Scientist: A tyrosine sits among hydrophobic side chains on one helix of this site. The target is a pyridoxal-phosphate dependent enzyme from an unclassified Spiroplasma: MSKEQQAKGLIAASAGNHAQEVALAASSLNLVSKIVMPVTAPLAKIAATKEFGGAKCTLKLCGNMFDDAMSEALRLEKEEGLTLVHPYDDNFVIAGQGTIGLYIYEQMNAMGKEIDYCLVPIGGGGLLSGISIYLKSKNPNIKFIGIEAQNVDSYNQALKQGKPFKIQGKSSIADGIAVKQTGELTFNILKKNVDKVVTVSEEEIAQAMLFY

The starting design is a 72-residue minibinder with three helices: GDDDDDDDDEALAKAIVLFSELVNKKMNGEDISDDEIAKKLALVRSILSNAFGDDSVFALMLAAYLRLKRER

Co-folded model of the target and the binder:
Amino acid sequence: MSKEQQAKGLIAASAGNHAQEVALAASSLNLVSKIVMPVTAPLAKIAATKEFGGAKCTLKLCGNMFDDAMSEALRLEKEEGLTLVHPYDDNFVIAGQGTIGLYIYEQMNAMGKEIDYCLVPIGGGGLLSGISIYLKSKNPNIKFIGIEAQNVDSYNQALKQGKPFKIQGKSSIADGIAVKQTGELTFNILKKNVDKVVTVSEEEIAQAMLFY
Amino acid sequence: GDDDDDDDDEALAKAIVLFSELVNKKMNGEDISDDEIAKKLALVRSILSNAFGDDSVFALMLAAYLRLKRER
């Protein structure tokens, strides 16, 4: 464990599944972990994360919002030499999303159908990266279509620039997937595997919401 | 636990399969009844809204579907 013994531990900012996965991974590797959550984090999530992380896991409650917790995690990463596990731009996270690709493959096989086109929202790129790696390994002819809101089309703009960067962006109805910067790992995977990006306008999103 | 996370991943995969199937049928010129479309979209909406915390990602995906439906 020479490289892992030099590592001072893992850190993440999350009150959801990502925090639990990081705490469990660190425990499995016999590493220290710190999980930073907003003070509003549900007690059940705090308890579950401690259970997964074991004795070497420390939880810190900081700030009222996720962004506050992330800022504190970044500060601790630098000050304590901890390794931040990124919620999407990380090889383990992307590999985990490949499991969704496995389920897609199995469900299509059960239906006796082949997929010509696979549509996935992009966000930070982790989901589509993992899915596309797995499915391309099974059928290289599948066409992948990534979907972004035009007001926050960080992957589309990264393609034009040739690299990821934090975009200015505008308010979007689709704020649940509004990521202003594609990851470095995810960008390179998407550039190789994604055949088309569809950027939809706020008017199109609003009209779709009126449909149901 | 971890078993619950696997169930969520299977549900998300199902939403992607159902949505991609709708697009594939349209791109290939296959007929699909409005009733079948509505049933599949309702299930996709439920899954995506649960996974992403509101209906905004479902609305994004539906908007993309409607755009591609016009373009064939």

Colleague: All structures and binding effects here are predictions, with no experimental measurement behind them. Each variant is compared with the template, the best design so far.

Scientist: What happens with binder changes D to Q at position 9, R to I at 45, A to I at 63 and L to K at 68?

Colleague: They are strongly disfavored by the calculation. In the template, binder D9 rests against target I100 and Y103, R45 against target Y212, and A63 against target V200, E204 and I205. The variant cannot be placed reliably, so the cause is unclear.

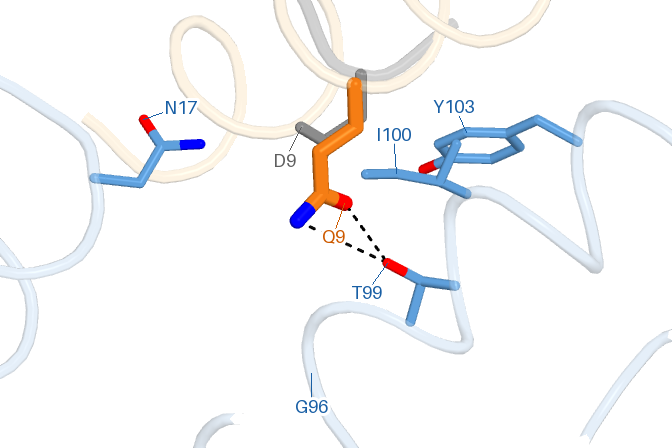
D to Q at position 9 near target I100 and Y103, with the old side chain gray, the new orange and target residues blue. Each close-up shows one of several predicted models, with close polar atoms joined by dashes; the text goes by what most predictions agree on, which may be fewer bonds.

Scientist: And F to Y at position 19, F to I at 58, M to W at 61 and L to F at 62?

Colleague: This variant underperforms badly in silico. Position 19 leaves target L119. The binder's W61 hydrogen-bonds to that residue's backbone, while its S20 stops doing so. Extra bulk may shift the first helix, though no change is isolated.

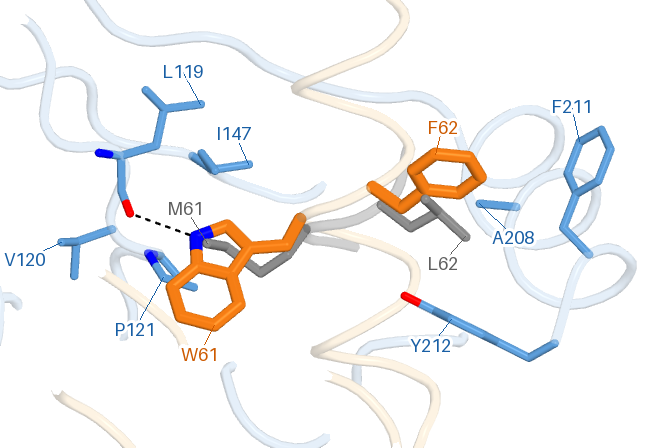
M to W at position 61 and L to F at 62, with target L119, P121 and F211.

Scientist: What about L to F at position 12, F to W at 19 and F to V at 58?

Colleague: The predicted effect is strongly negative. The larger rings keep their partners, target L127 and L119, but position 58 loses target Y212. Binder I16 leaves target V120, and binder S20 again loses its hydrogen bond.

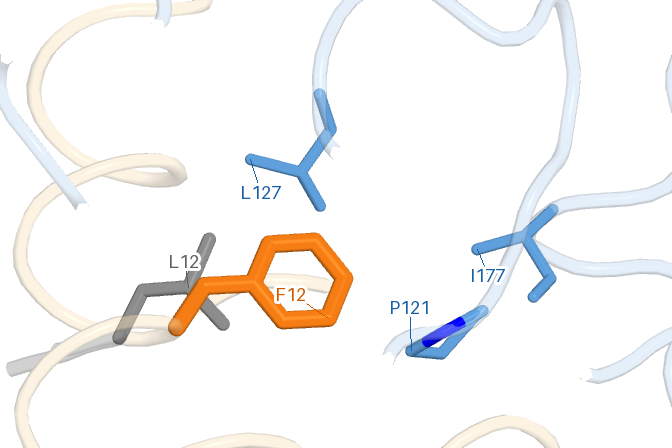
L to F at position 12 near target L127, with the old binder overlaid on the new pose.

Scientist: V to Q at position 23, R to G at 45, S to N at 56 and A to M at 63?

Colleague: That is predicted to impair binding severely, and no dependable pose emerges. The original residues touch target L119, Y212, A174 and the I205 region, respectively. Both unplaceable variants enlarge binder A63 and replace R45, making either suspect.

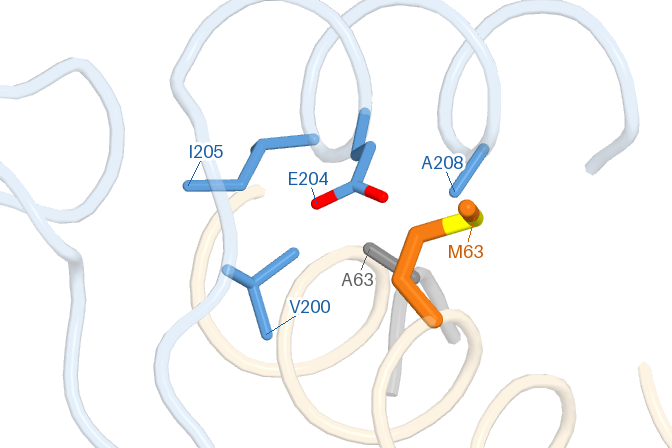
A to M at position 63, with target V200, E204 and I205.

Scientist: How about G to S at position 1, E to K at 10, K to Q at 14 and A to R at 42?

Colleague: It outperforms in silico and becomes the template. Position 10 keeps its contacts with target Y103 and Q107, and position 14 gains a backbone hydrogen bond to Q107. That may help, but the four changes share the credit.

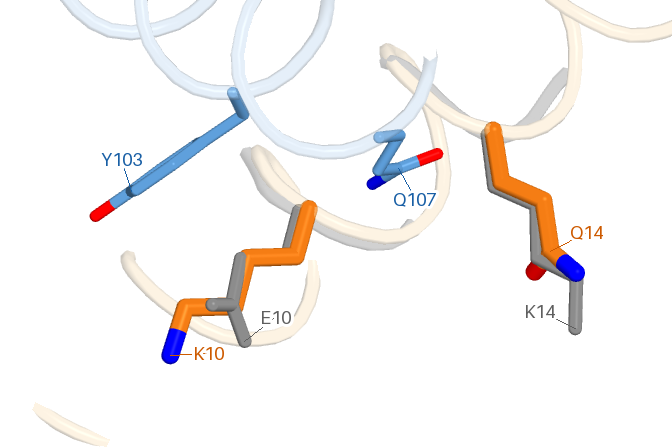
E to K at position 10 and K to Q at 14, with target Y103 and Q107.

Scientist: S to T at position 56?

Colleague: The predicted effect is neutral, so the template stays. Both small side chains lie against target A174, and the added methyl finds no new partner.

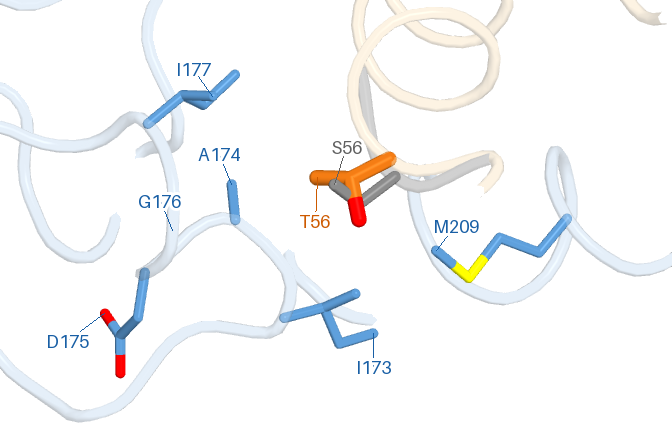
S to T at position 56, beside target A174.

Scientist: F to M at position 19, A to L at 38 and L to I at 68?

Colleague: These are favored by the calculation and carried forward. On the binder's second helix, L38 reaches target F211, which alanine did not, and binder L41 joins it. Positions 19 and 68 only graze the target, so covering that hydrophobic ring is a plausible explanation.

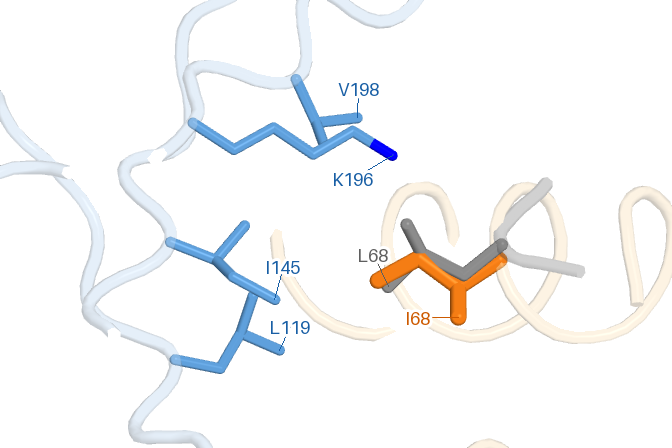
L to I at position 68, with target L119, I145 and V198.

Scientist: What does L to R at position 66 do?

Colleague: Predicted binding hardly moves, and leucine stays. It has no lasting target contact, and arginine merely brushes target Q207, A208 and F211.

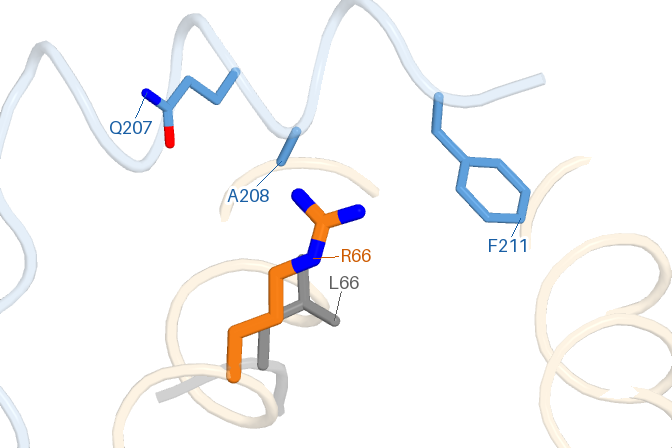
L to R at position 66, with target Q207, A208 and F211.

Scientist: R to K at position 42, A to S at 59 and M to V at 61?

Colleague: The variant ties in silico and is set aside. The three positions give up target F211, A208 and L119, respectively. A new hydrogen bond from binder S56 to the backbone of target G176 may compensate.

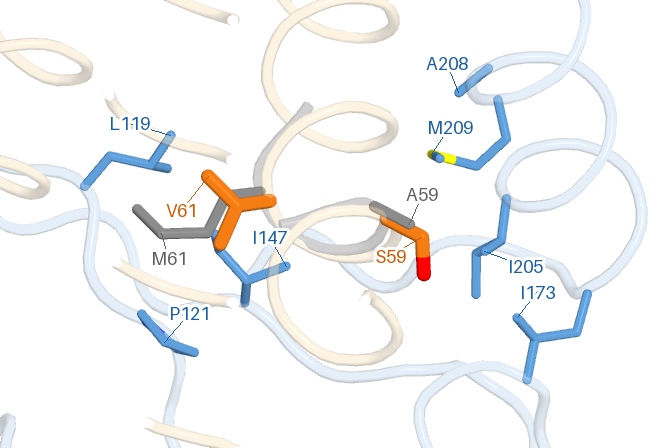
M to V at position 61 and A to S at 59, with target P121, I147 and M209.

Scientist: And V to T at position 17, A to E at 59 and R to K at 70?

Colleague: The calculation has no preference, so the template stands. Position 17 trades packing against target I104 for a hydrogen bond to target Q107. Position 59 keeps target M209, while 70 loses its salt bridge to target E204.

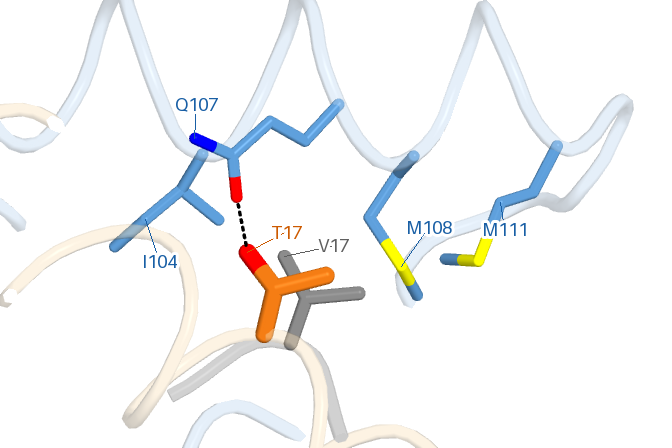
V to T at position 17, with target I104, Q107 and M108.

Scientist: Q to N at position 14, N to W at 28, E to Q at 30 and R to K at 45?

Colleague: This set is predicted to impair binding and is dropped. Position 28 swaps its hydrogen bond to target D116 for contact with target Y117. Position 45 still bonds to the backbone of target F211 but no longer packs against it. These losses may outweigh binder N14's new bond to target Y103.

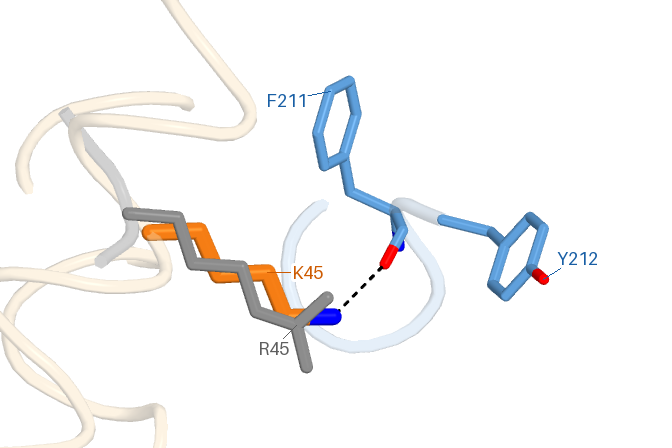
R to K at position 45, with target F211 and Y212.

Scientist: What about S to T at position 20, N to R at 28, A to L at 59 and L to I at 60?

Colleague: It performs about equally in silico, and nothing is kept. Binder R28 forms a salt bridge with target D116, and binder L59 covers more hydrophobic surface. Position 20 loses its bond to the backbone of target L119, perhaps cancelling those gains.

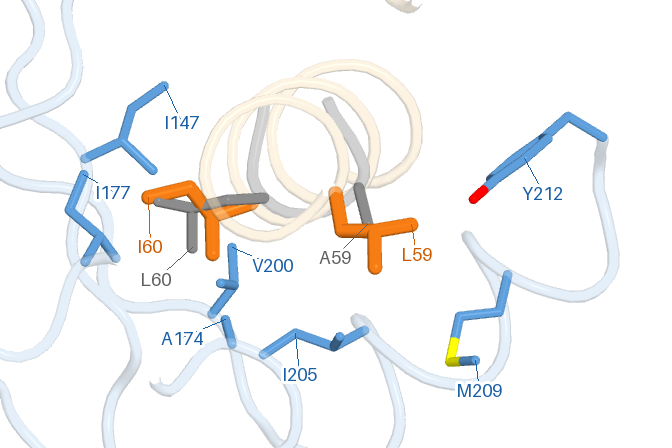
L to I at position 60 and A to L at 59, with target I147, I205 and M209.

Scientist: L to Y at position 60?

Colleague: Predicted binding is about the same, so leucine remains. Leucine touches target I147, A149 and I205, while tyrosine spreads further and hydrogen-bonds to the backbone of I147. The contacts don't explain why this brings no gain.

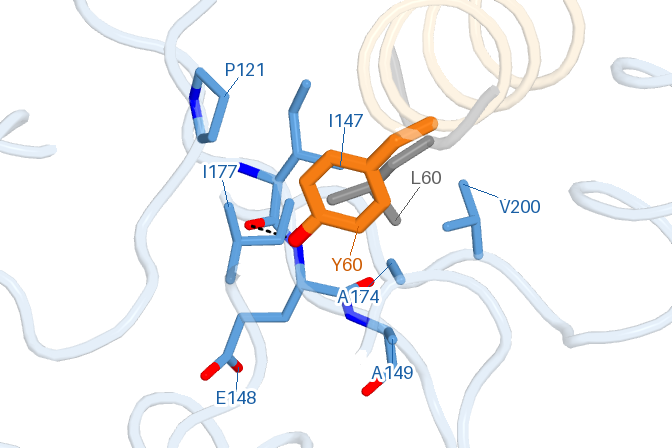
L to Y at position 60, with target I147, A149 and I177.

Scientist: N to T at position 24?

Colleague: That is predicted to improve binding and enters the template. Both residues hydrogen-bond to the backbone of target D116 and Y117, and threonine actually loses packing against Y117. Its less flexible side chain may make those bonds cheaper to form, but the contacts don't settle it.

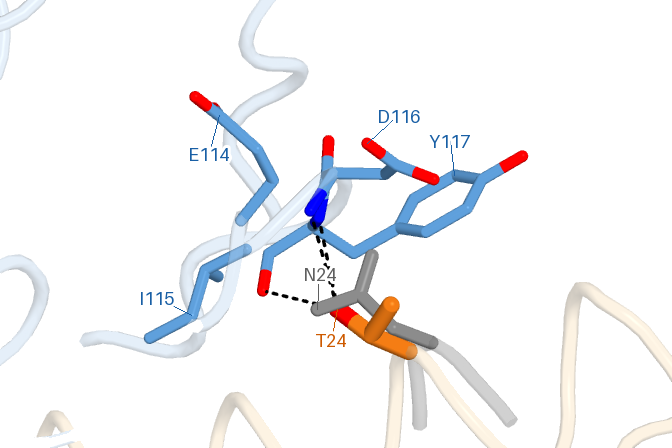
N to T at position 24, with target D116 and Y117.

Scientist: D to K at position 6, L to V at 41, A to Q at 51 and F to Y at 52?

Colleague: The calculation finds little difference, and the template holds. Position 6 loses its hydrogen bond to target Y103 but stays against it. Position 41 still reaches target F211, and the other two have no stable target partner.

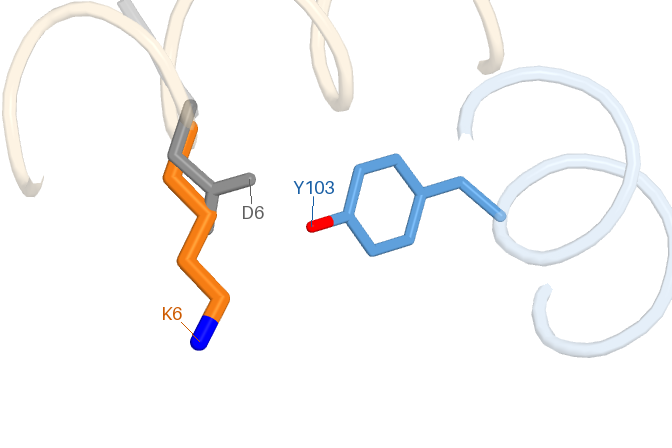
D to K at position 6, beside target Y103.

Scientist: D to K at position 9?

Colleague: The predicted effect is neutral, and aspartate stays. Either residue lies against target I100 and Y103, suggesting that the sign of the charge matters little here.

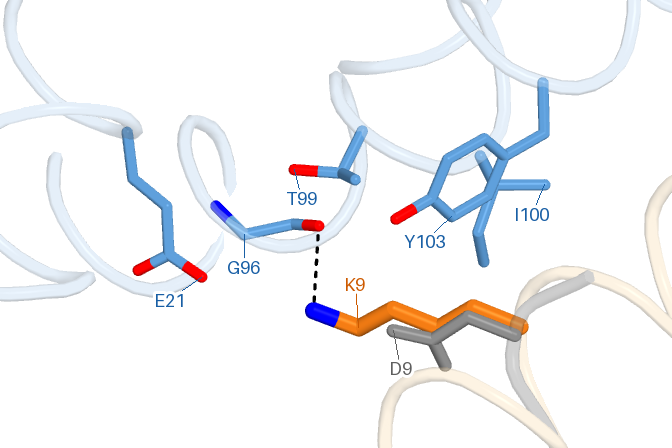
D to K at position 9, with target E21, I100 and Y103.

Scientist: Which design comes out best overall?

Colleague: The one carrying S1, K10, Q14, M19, T24, L38, R42 and I68. It far outperforms the start in silico, with a confidently modelled interface: SDDDDDDDDKALAQAIVLMSELVTKKMNGEDISDDEILKKLRLVRSILSNAFGDDSVFALMLAAYLRIKRER

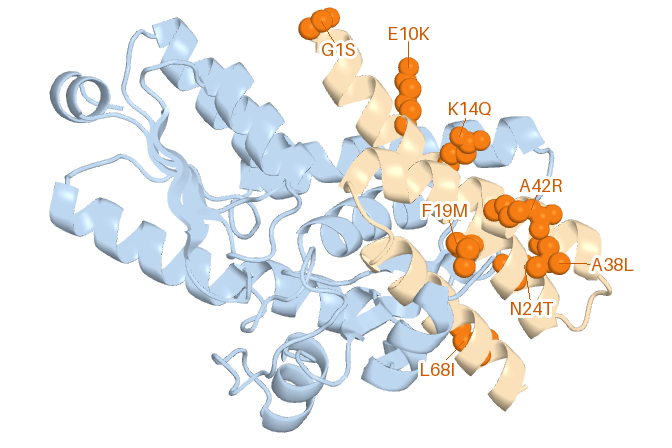
The final complex, with the target pale blue, the binder pale orange and side chains that differ from the start as orange spheres.

Scientist: So what does this target want from a binder?

Colleague: The predictions favor a broad hydrophobic face with polar anchors. On the binder's first helix, nonpolar A13, I16 and V17 cover target I104. Small hydroxyl side chains at 20 and 24 bond to the target backbone at L119, D116 and Y117, and threonine at 24 is the only gain traced to a single change.

On the second helix, binder L38, L41, R42 and R45 gather around target F211. On the third, hydrophobic positions 60 and 61 cover target P121 and I147, a small alanine at 63 fits against target I205, and arginines at 67 and 70 pair with target E204.

The calculation disfavors combinations that put larger aromatics at 12, 19 or 61, or that enlarge 63 while replacing the arginine at 45, although none of those changes is tested alone. Extra contact by itself, as with tyrosine at 60, need not improve predicted binding.